Designing a nanobody against mRNA interferase MazF

The target is the bacterial mRNA interferase MazF.

Target sequence: MVKRGDIISAVLPGDYGKPRPVLVVQSDLFDQHPSVTVLPITSHMVDAPLFRLSLDPERTGLNRPSQVMIDKATTIARKRLVQPIGRMPEDDMLRLNRLLAVFMGIVT

Starting nanobody: QVQLVESGGGLVQVGGSLRLSCVVSGSFNPNYSLGWYRQAPGKRREMVADIIVLGLTLYAGSVKGRFTISRDNAKKTSYLQMNNVKPEDTGVYYCRLDAPGPYWGQGTQVTVSS

Backbone model:
Amino acid sequence: MVKRGDIISAVLPGDYGKPRPVLVVQSDLFDQHPSVTVLPITSHMVDAPLFRLSLDPERTGLNRPSQVMIDKATTIARKRLVQPIGRMPEDDMLRLNRLLAVFMGIVT
Amino acid sequence: QVQLVESGGGLVQVGGSLRLSCVVSGSFNPNYSLGWYRQAPGKRREMVADIIVLGLTLYAGSVKGRFTISRDNAKKTSYLQMNNVKPEDTGVYYCRLDAPGPYWGQGTQVTVSS
């Protein structure tokens, strides 16, 4: 069962069928919903601390230094999830939750 | 070329206080995550405290109310004020910067004795 905090490869719209890592951010309370909301993960590193959270490969199961894209939340059909990669460390999820809440205007 | 140098570790008695410092050399942005981790013998490295974008602070539950993270952006320095220390606070303390990508210091030992 896919859970919030899972890192899974997925085929996103506009990626031409190539899987890329995504972070599941949808609440587990909604695990029966046919869609899932995710944040893309990219190895294209940019200096944008308001919109990017850097991840360690050795702690996440990713094969190179990567960043979560806070500003690119995407809702996709669950069938677009392909293969498990790993799971976000708890400390990184605390940072993510705070950054996402700021980006979404929930907190300041 | 970012380097992090921790200092201020040592022996401290239970209930005592200690202040750790971490100096960043190289590129620095006040919105970079700059924080502290610790590793006890036989355990994995765990977050203790962090200052992230917009100056937002995060603390591990085990240190909340006892430890205070702060930083001086002009000196590129992070501080961890450790008050009312307990034996379980013993470990190697590491400073971490996301600039972008994680950078780690070499660590400073904190030993809490009774």
């Amino acid at each position: 069962m896919v859970k919030r905090g899972d890192i899974i490869s997925a085929v996103l719209p506009g990626d031409y069928g190539k899987p890329r890592p995504v972070l599941v951010v949808q609440s587990d309370l909604f695990d029966q919903h046919p869609s899932v909301t995710v944040l893309p993960i990219t190895s294209h590193m940019v200096d944008a601390p308001l919109f990017r959270l850097s991840l360690d490969p050795e702690r996440t199961g990713l094969n190179r230094p990567s960043q979560v894209m806070i500003d690119k939340a995407t809702t996709i059909a669950r069938k677009r999830l392909v293969q498990p990669i790993g799971r976000m460390p708890e400390d990184d999820m605390l940072r993510l939750n705070r950054l996402l809440a700021v980006f979404m205007g929930i907190v300041t | 070329q970012v380097q992090l140098v921790e200092s201020g570790g040592g022996l401290v008695q239970v209930g005592g206080s200690l202040r750790l410092s971490c100096v960043v050399s190289g590129s620095f942005n006040p919105n970079y995550s700059l924080g502290w981790y610790r590793q006890a013998p036989g355990k994995r490295r765990e977050m203790v405290a962090d200052i992230i974008v917009l100056g937002l602070t995060l603390y591990a539950g085990s240190v909340k109310g006892r430890f205070t993270i702060s930083r001086d952006n002009a000196k590129k320095t992070s501080y961890l004020q450790m008050n009312n220390v307990k034996p379980e606070d013993t470990g190697v303390y590491y400073c971490r910067l996301d600039a972008p990508g994680p950078y780690w210091g070499q660590g400073t030992q904190v030993t809490v004795s009774s």

All structures here are predictions, and each binding outcome is computed from the modelled interface rather than measured.

1. V53M+D98W is predicted to impair binding severely, so the starting nanobody remains the incumbent, the best design so far. In the binder, Val53 of CDR2 rests against target Pro49, Leu50 and Leu99, while Asp98 of CDR3 hydrogen-bonds to the side chain and backbone of target Ser54. The mutant cannot be placed reliably on MazF. Both replacements are bulkier and may crowd the interface, but their effects cannot be separated.

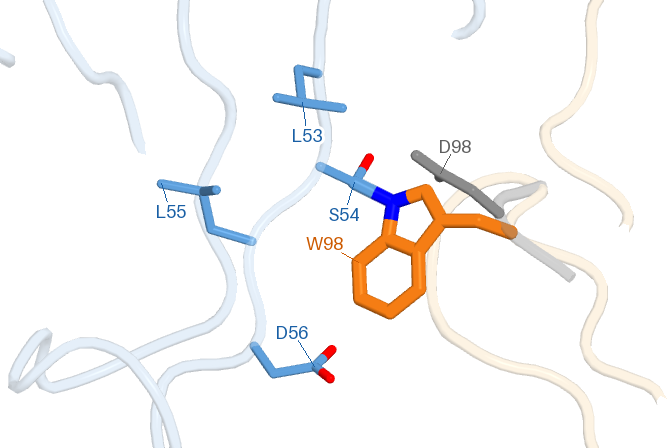
D98W is shown near target Leu53, Ser54, Leu55 and Asp56, with the old side chain gray, the new one orange and target residues blue. Dashes in these pictures mark polar contacts in a single prediction; the discussion ignores those that don't recur across predictions.

2. G101L leaves predicted binding about the same and is not kept. Binder Gly101, in CDR3, makes a backbone hydrogen bond to target Ser54, whereas leucine only grazes target Pro65. Some packing is lost elsewhere, but binder Arg96 gains a salt bridge to target Asp91, so the changes may offset one another.

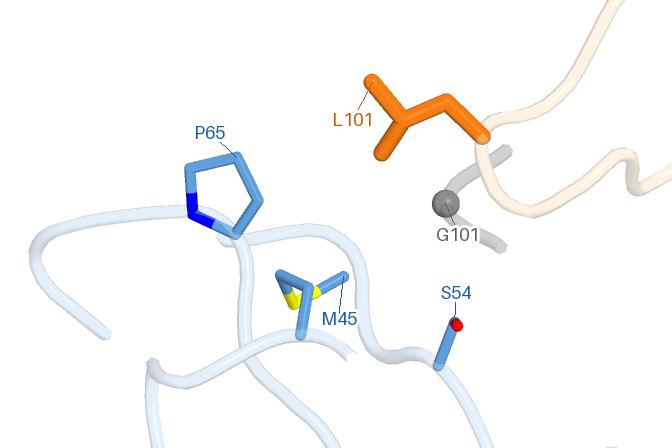
G101L is shown with target Met45, Ser54 and Pro65.

3. R96L+D98K scores far below the incumbent and is dropped. In CDR3, binder Arg96 lies near the like-charged target Arg95, so leucine could in principle relieve a repulsion. However, the design also replaces the aspartate that bonds to target Ser54 with lysine, whose charged amine cannot accept hydrogen bonds. No dependable binding arrangement emerges, and the effect of R96L alone is unknown.

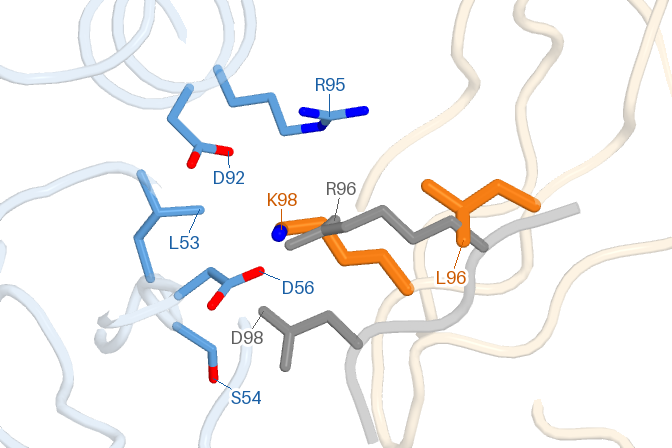
R96L and D98K are shown with target Ser54, Asp56, Asp92 and Arg95.

4. Y32H is predicted to improve binding, and this design becomes the incumbent. In CDR1, binder Tyr32 hydrogen-bonds to target Asp47 and lies against both Asp47 and Pro49. Histidine keeps the bond and packing with Asp47, while it and binder Asn31 no longer pack against target Pro49. The smaller polar ring may suit the acidic partner better, although no new contact accounts for the gain.

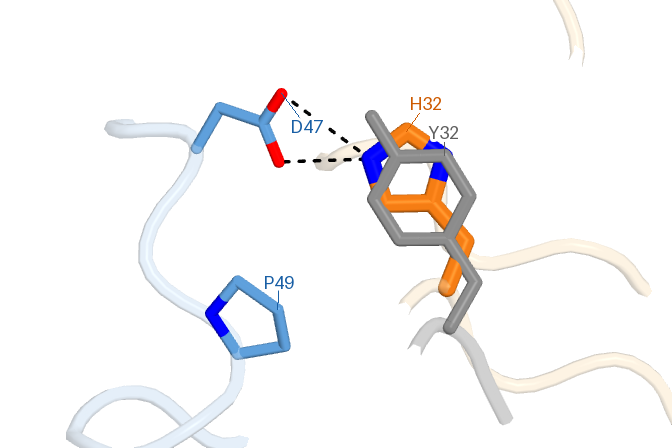
Y32H is shown beside target Asp47 and Pro49.

5. With P102S, predicted binding is essentially unchanged, and the incumbent stays. Binder Pro102, in CDR3, leans on target Asp56, which serine hardly reaches. Nearby contacts rearrange: for example, target Asp91 hydrogen-bonds to binder Tyr37 instead of the backbone of binder Met47. The proline ring therefore appears dispensable, though serine offers no net benefit.

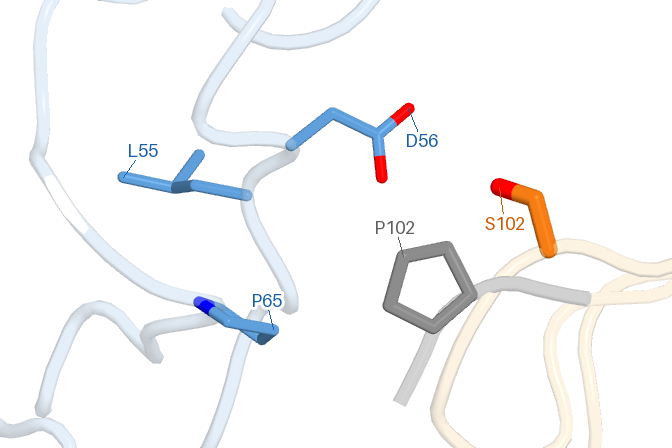
P102S is shown with target Leu55, Asp56 and Pro65.

6. N31S+H32K brings a large predicted loss and is discarded. In the incumbent's CDR1, Asn31 only brushes target Pro49, while His32 hydrogen-bonds to target Asp47. The mutant has no convincing placement on the target. Lysine would complement the charge of Asp47, so shape may matter more than charge here, but the serine could also be responsible.

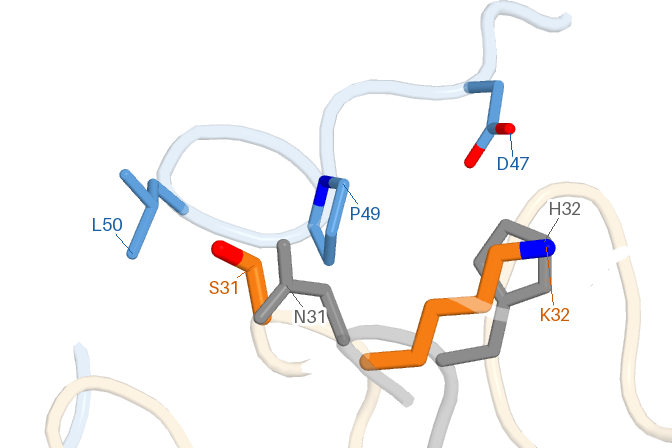
N31S and H32K are shown with target Asp47, Pro49 and Leu50.

7. With H32D+L58I, the modelled interaction gets much weaker, and neither mutation is kept. Aspartate puts a negative charge where binder His32 meets target Asp47, which plausibly causes repulsion. In CDR2, binder Leu58 lies along target Arg95 and Arg98, and isoleucine, branching closer to the backbone, may fit differently. The predicted complex is too uncertain to tell these explanations apart.

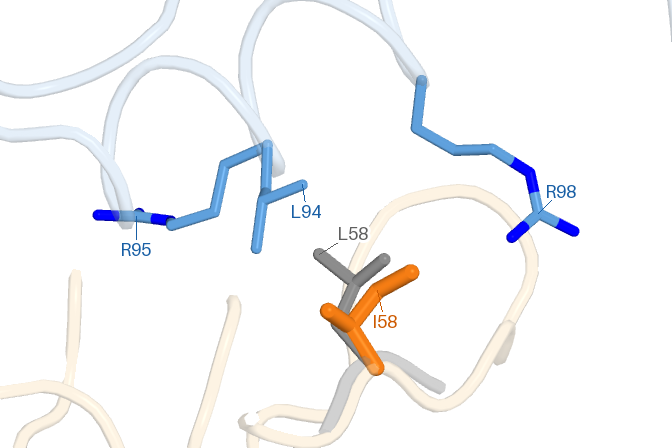
L58I is laid onto the earlier design's pose, beside target Leu94, Arg95 and Arg98.

8. L56I+P102H scores above the incumbent and replaces it, carrying Y32H along. In CDR2, binder Ile56 contacts target Arg98 just as leucine does. In CDR3, binder His102 keeps proline's contact with target Asp56, adds a hydrogen bond to it and reaches target Ser54, to which binder Asp98 also gains a hydrogen bond. Histidine can donate a hydrogen bond where proline cannot, which suggests a reason for the gain, though neither mutation is tested alone.

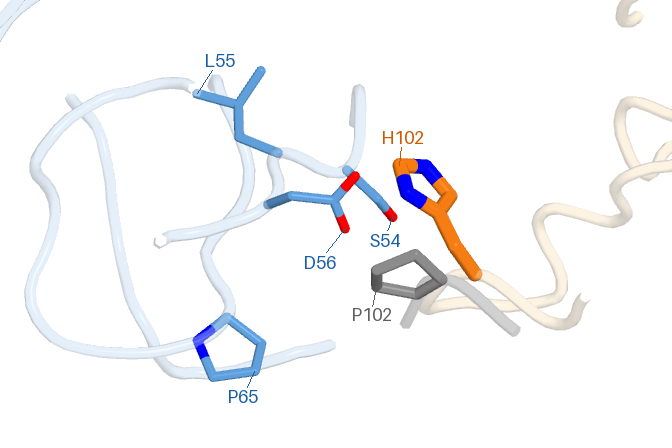
P102H is shown with target Ser54, Leu55, Asp56 and Pro65.

9. L58Y+P100M is predicted to impair binding greatly, so the incumbent stands. Binder Tyr58 retains leucine's contact with target Arg98 but loses Arg95. In CDR3, binder Met100 keeps proline's contacts with target Val46 and Asp47, adding Met45 and a backbone hydrogen bond to Ser54. Meanwhile, Tyr37 in the binder's framework loses its hydrogen bonds to target Asp91 and Arg95. Extra contact in one place may come at the cost of polar interactions in another.

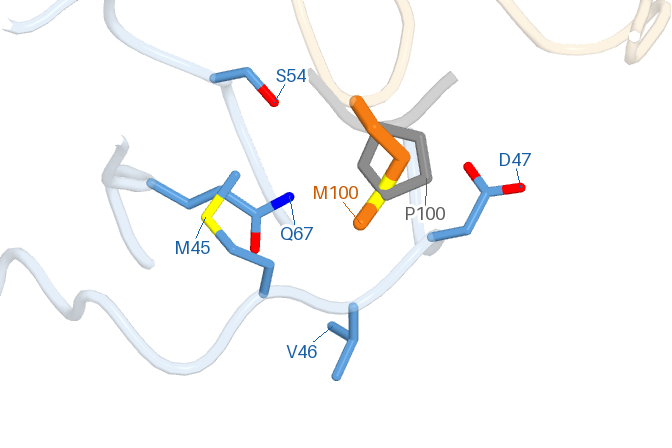
P100M is shown with target Met45, Val46, Asp47 and Ser54.

10. V53A+T57K yields a predicted gain, and both CDR2 mutations join the incumbent. Binder Val53 touches target Pro49 and Leu50, whereas alanine keeps only Leu50, and binder Asn31 and His32 now settle against Pro49. Binder position 57 has only glancing contact with target Arg98, as either threonine or lysine. The smaller residue at 53 may let CDR1 seat differently, but a contribution from lysine cannot be excluded.

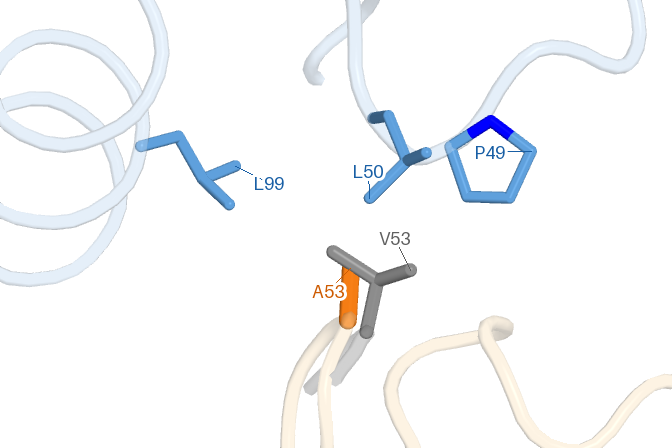
V53A is shown with target Pro49, Leu50 and Leu99.

11. With I52D, predicted binding is sharply reduced, and isoleucine is retained. Binder Ile52, in CDR2, packs against Arg95 and Leu99 on a target helix. Aspartate instead forms a salt bridge with target Arg98, while binder Ala53 and Leu54 both lose their packing against target Leu50. The new ion pair apparently cannot repay the loss of nonpolar contact, even beside a positively charged surface.

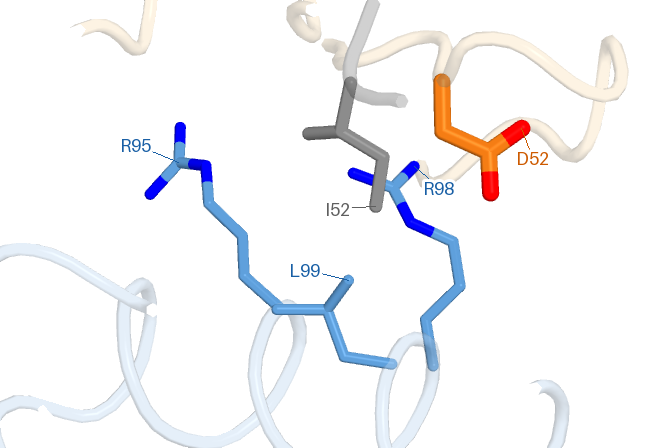
I52D is shown with target Arg95, Arg98 and Leu99.

12. P100G+H102K scores below the incumbent and is set aside. Glycine at binder position 100 gives up proline's packing against target Val46 and Asp47 and may make CDR3 more flexible. Binder Lys102 forms a salt bridge with target Asp56 but lacks histidine's contacts with target Ser54, and binder Asp98 loses its bond to the Ser54 backbone. Either mutation could lie behind the loss.

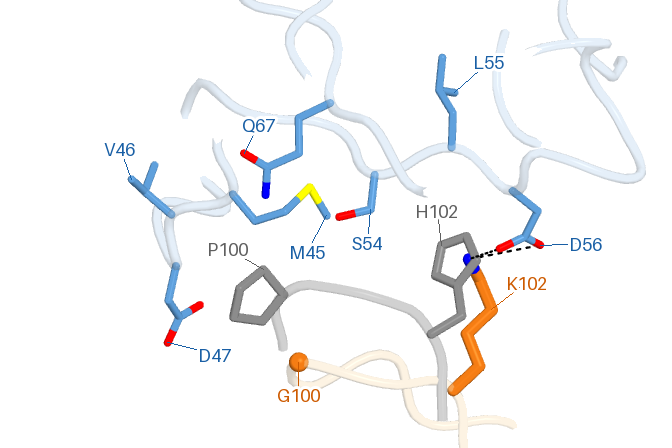
P100G and H102K are shown with target Val46, Asp47, Ser54 and Asp56.

13. D50W makes the modelled interaction far weaker and is not carried forward. Binder Asp50, in CDR2, forms a salt bridge with target Arg95. Tryptophan removes the charge and adds a large ring, and the nanobody no longer adopts a reliable position on MazF. This single mutation shows that the site is sensitive, although lost charge and added bulk are both possible causes.

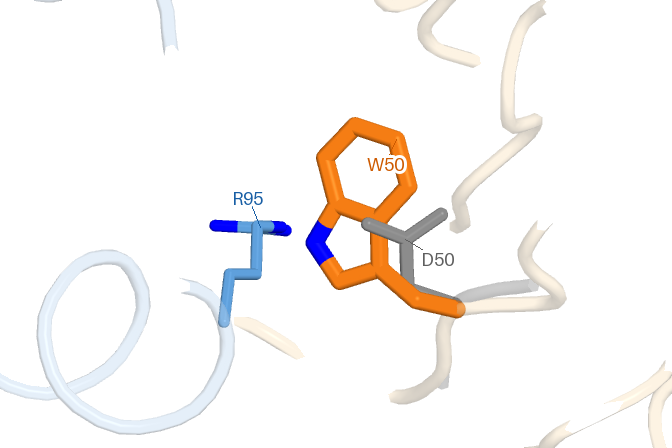
D50W is laid onto the earlier design's pose, next to target Arg95.

14. D50E+L54V gives a predicted loss, leaving the incumbent in place. Binder Glu50 preserves the salt bridge to target Arg95. Also in CDR2, binder Leu54 fits against target Leu50 and Val102, which the shorter valine scarcely reaches. Poorer hydrophobic packing is a reasonable explanation, though the extra length of glutamate may also disturb the fit.

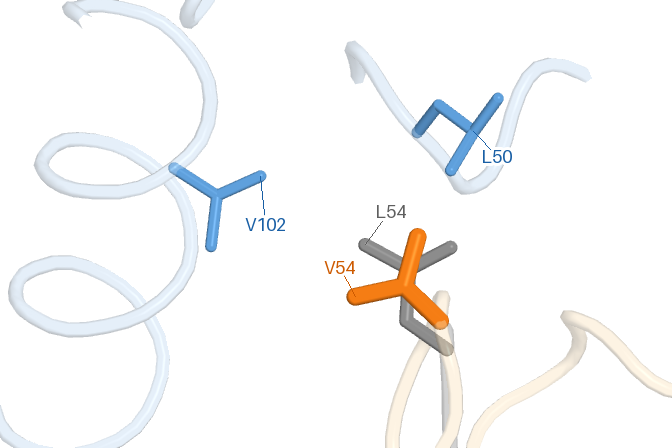
L54V is shown with target Leu50 and Val102.

15. N31D scores far below the incumbent and is rejected. Binder residue 31 packs against target Pro49 as either asparagine or aspartate, so the contacts do not explain the result. One possibility is that the new negative charge is unfavorable near the target loop that carries Asp47.

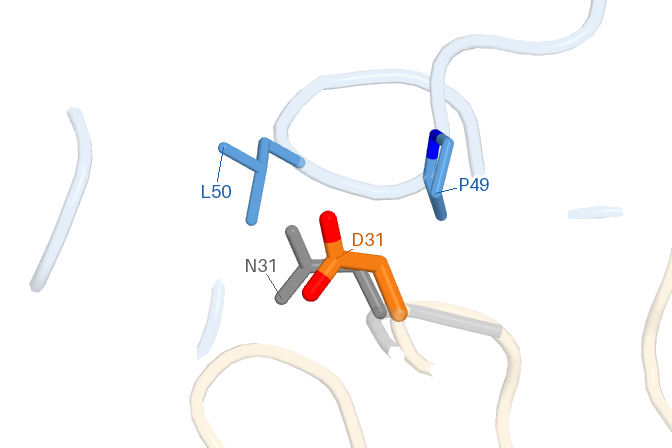
N31D is shown beside target Pro49 and Leu50.

16. With A53V+D98Y, predicted binding is greatly reduced, and the incumbent holds. Binder Val53 regains target Pro49 as binder Asn31 and His32 lose it, reversing the shift in design 10. Binder Tyr98 still touches target Ser54 but makes neither of aspartate's hydrogen bonds. Those missing bonds probably matter, although restoring valine may contribute too.

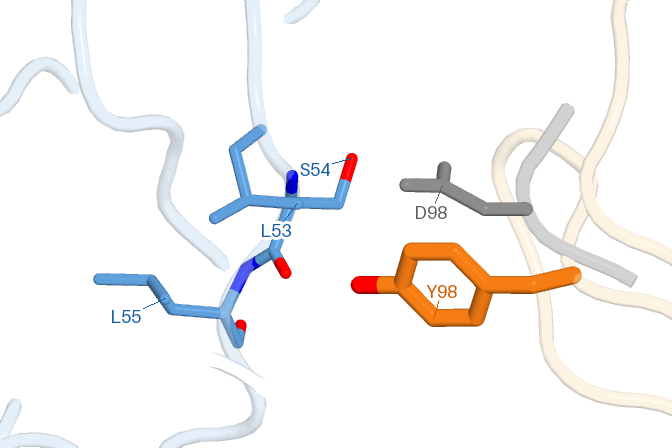
D98Y is shown with target Leu53, Ser54 and Leu55.

The best design overall is design 10, which carries Y32H+V53A+L56I+T57K+P102H. Its interface is modelled with confidence, and it is predicted to bind far better than the starting nanobody.

Final nanobody: QVQLVESGGGLVQVGGSLRLSCVVSGSFNPNHSLGWYRQAPGKRREMVADIIALGIKLYAGSVKGRFTISRDNAKKTSYLQMNNVKPEDTGVYYCRLDAPGHYWGQGTQVTVSS

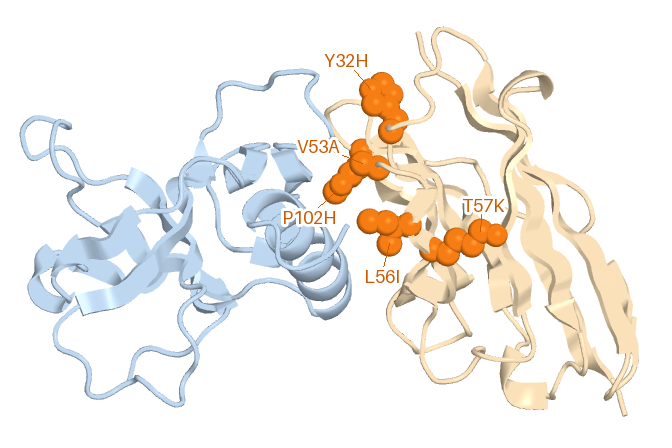
The final complex is shown with the target pale blue, the binder pale orange and side chains that differ from the start as orange spheres.

The predictions favor a binder that meets the MazF helix with both polar and nonpolar groups. Binder Asp50 pairs with target Arg95, and binder Tyr37 hydrogen-bonds to target Asp91 and Arg95. Around them, aliphatic side chains at binder positions 52, 56 and 58 cover target Leu94, Arg95, Arg98 and Leu99. Binder Leu54 is long enough to reach target Leu50 and Val102, and the favored design has a small alanine beside it at 53.

Along the target's loops and strand, the predictions favor compact hydrogen-bonding side chains: binder His32 for target Asp47, binder Asp98 for target Ser54, and binder His102 for target Ser54 and Asp56. The binder's neutral Asn31 and rigid Pro100 supply packing nearby.

The clearest things to avoid in the binder are aspartate at 31 or 52 and tryptophan at 50, each of which alone causes a large predicted loss. Every design that replaces Asp98 or puts lysine or aspartate at 32 also fares much worse, though always alongside a second mutation. Overall, the predictions favor preserving the existing packing and hydrogen bonds over trading them for a new salt bridge.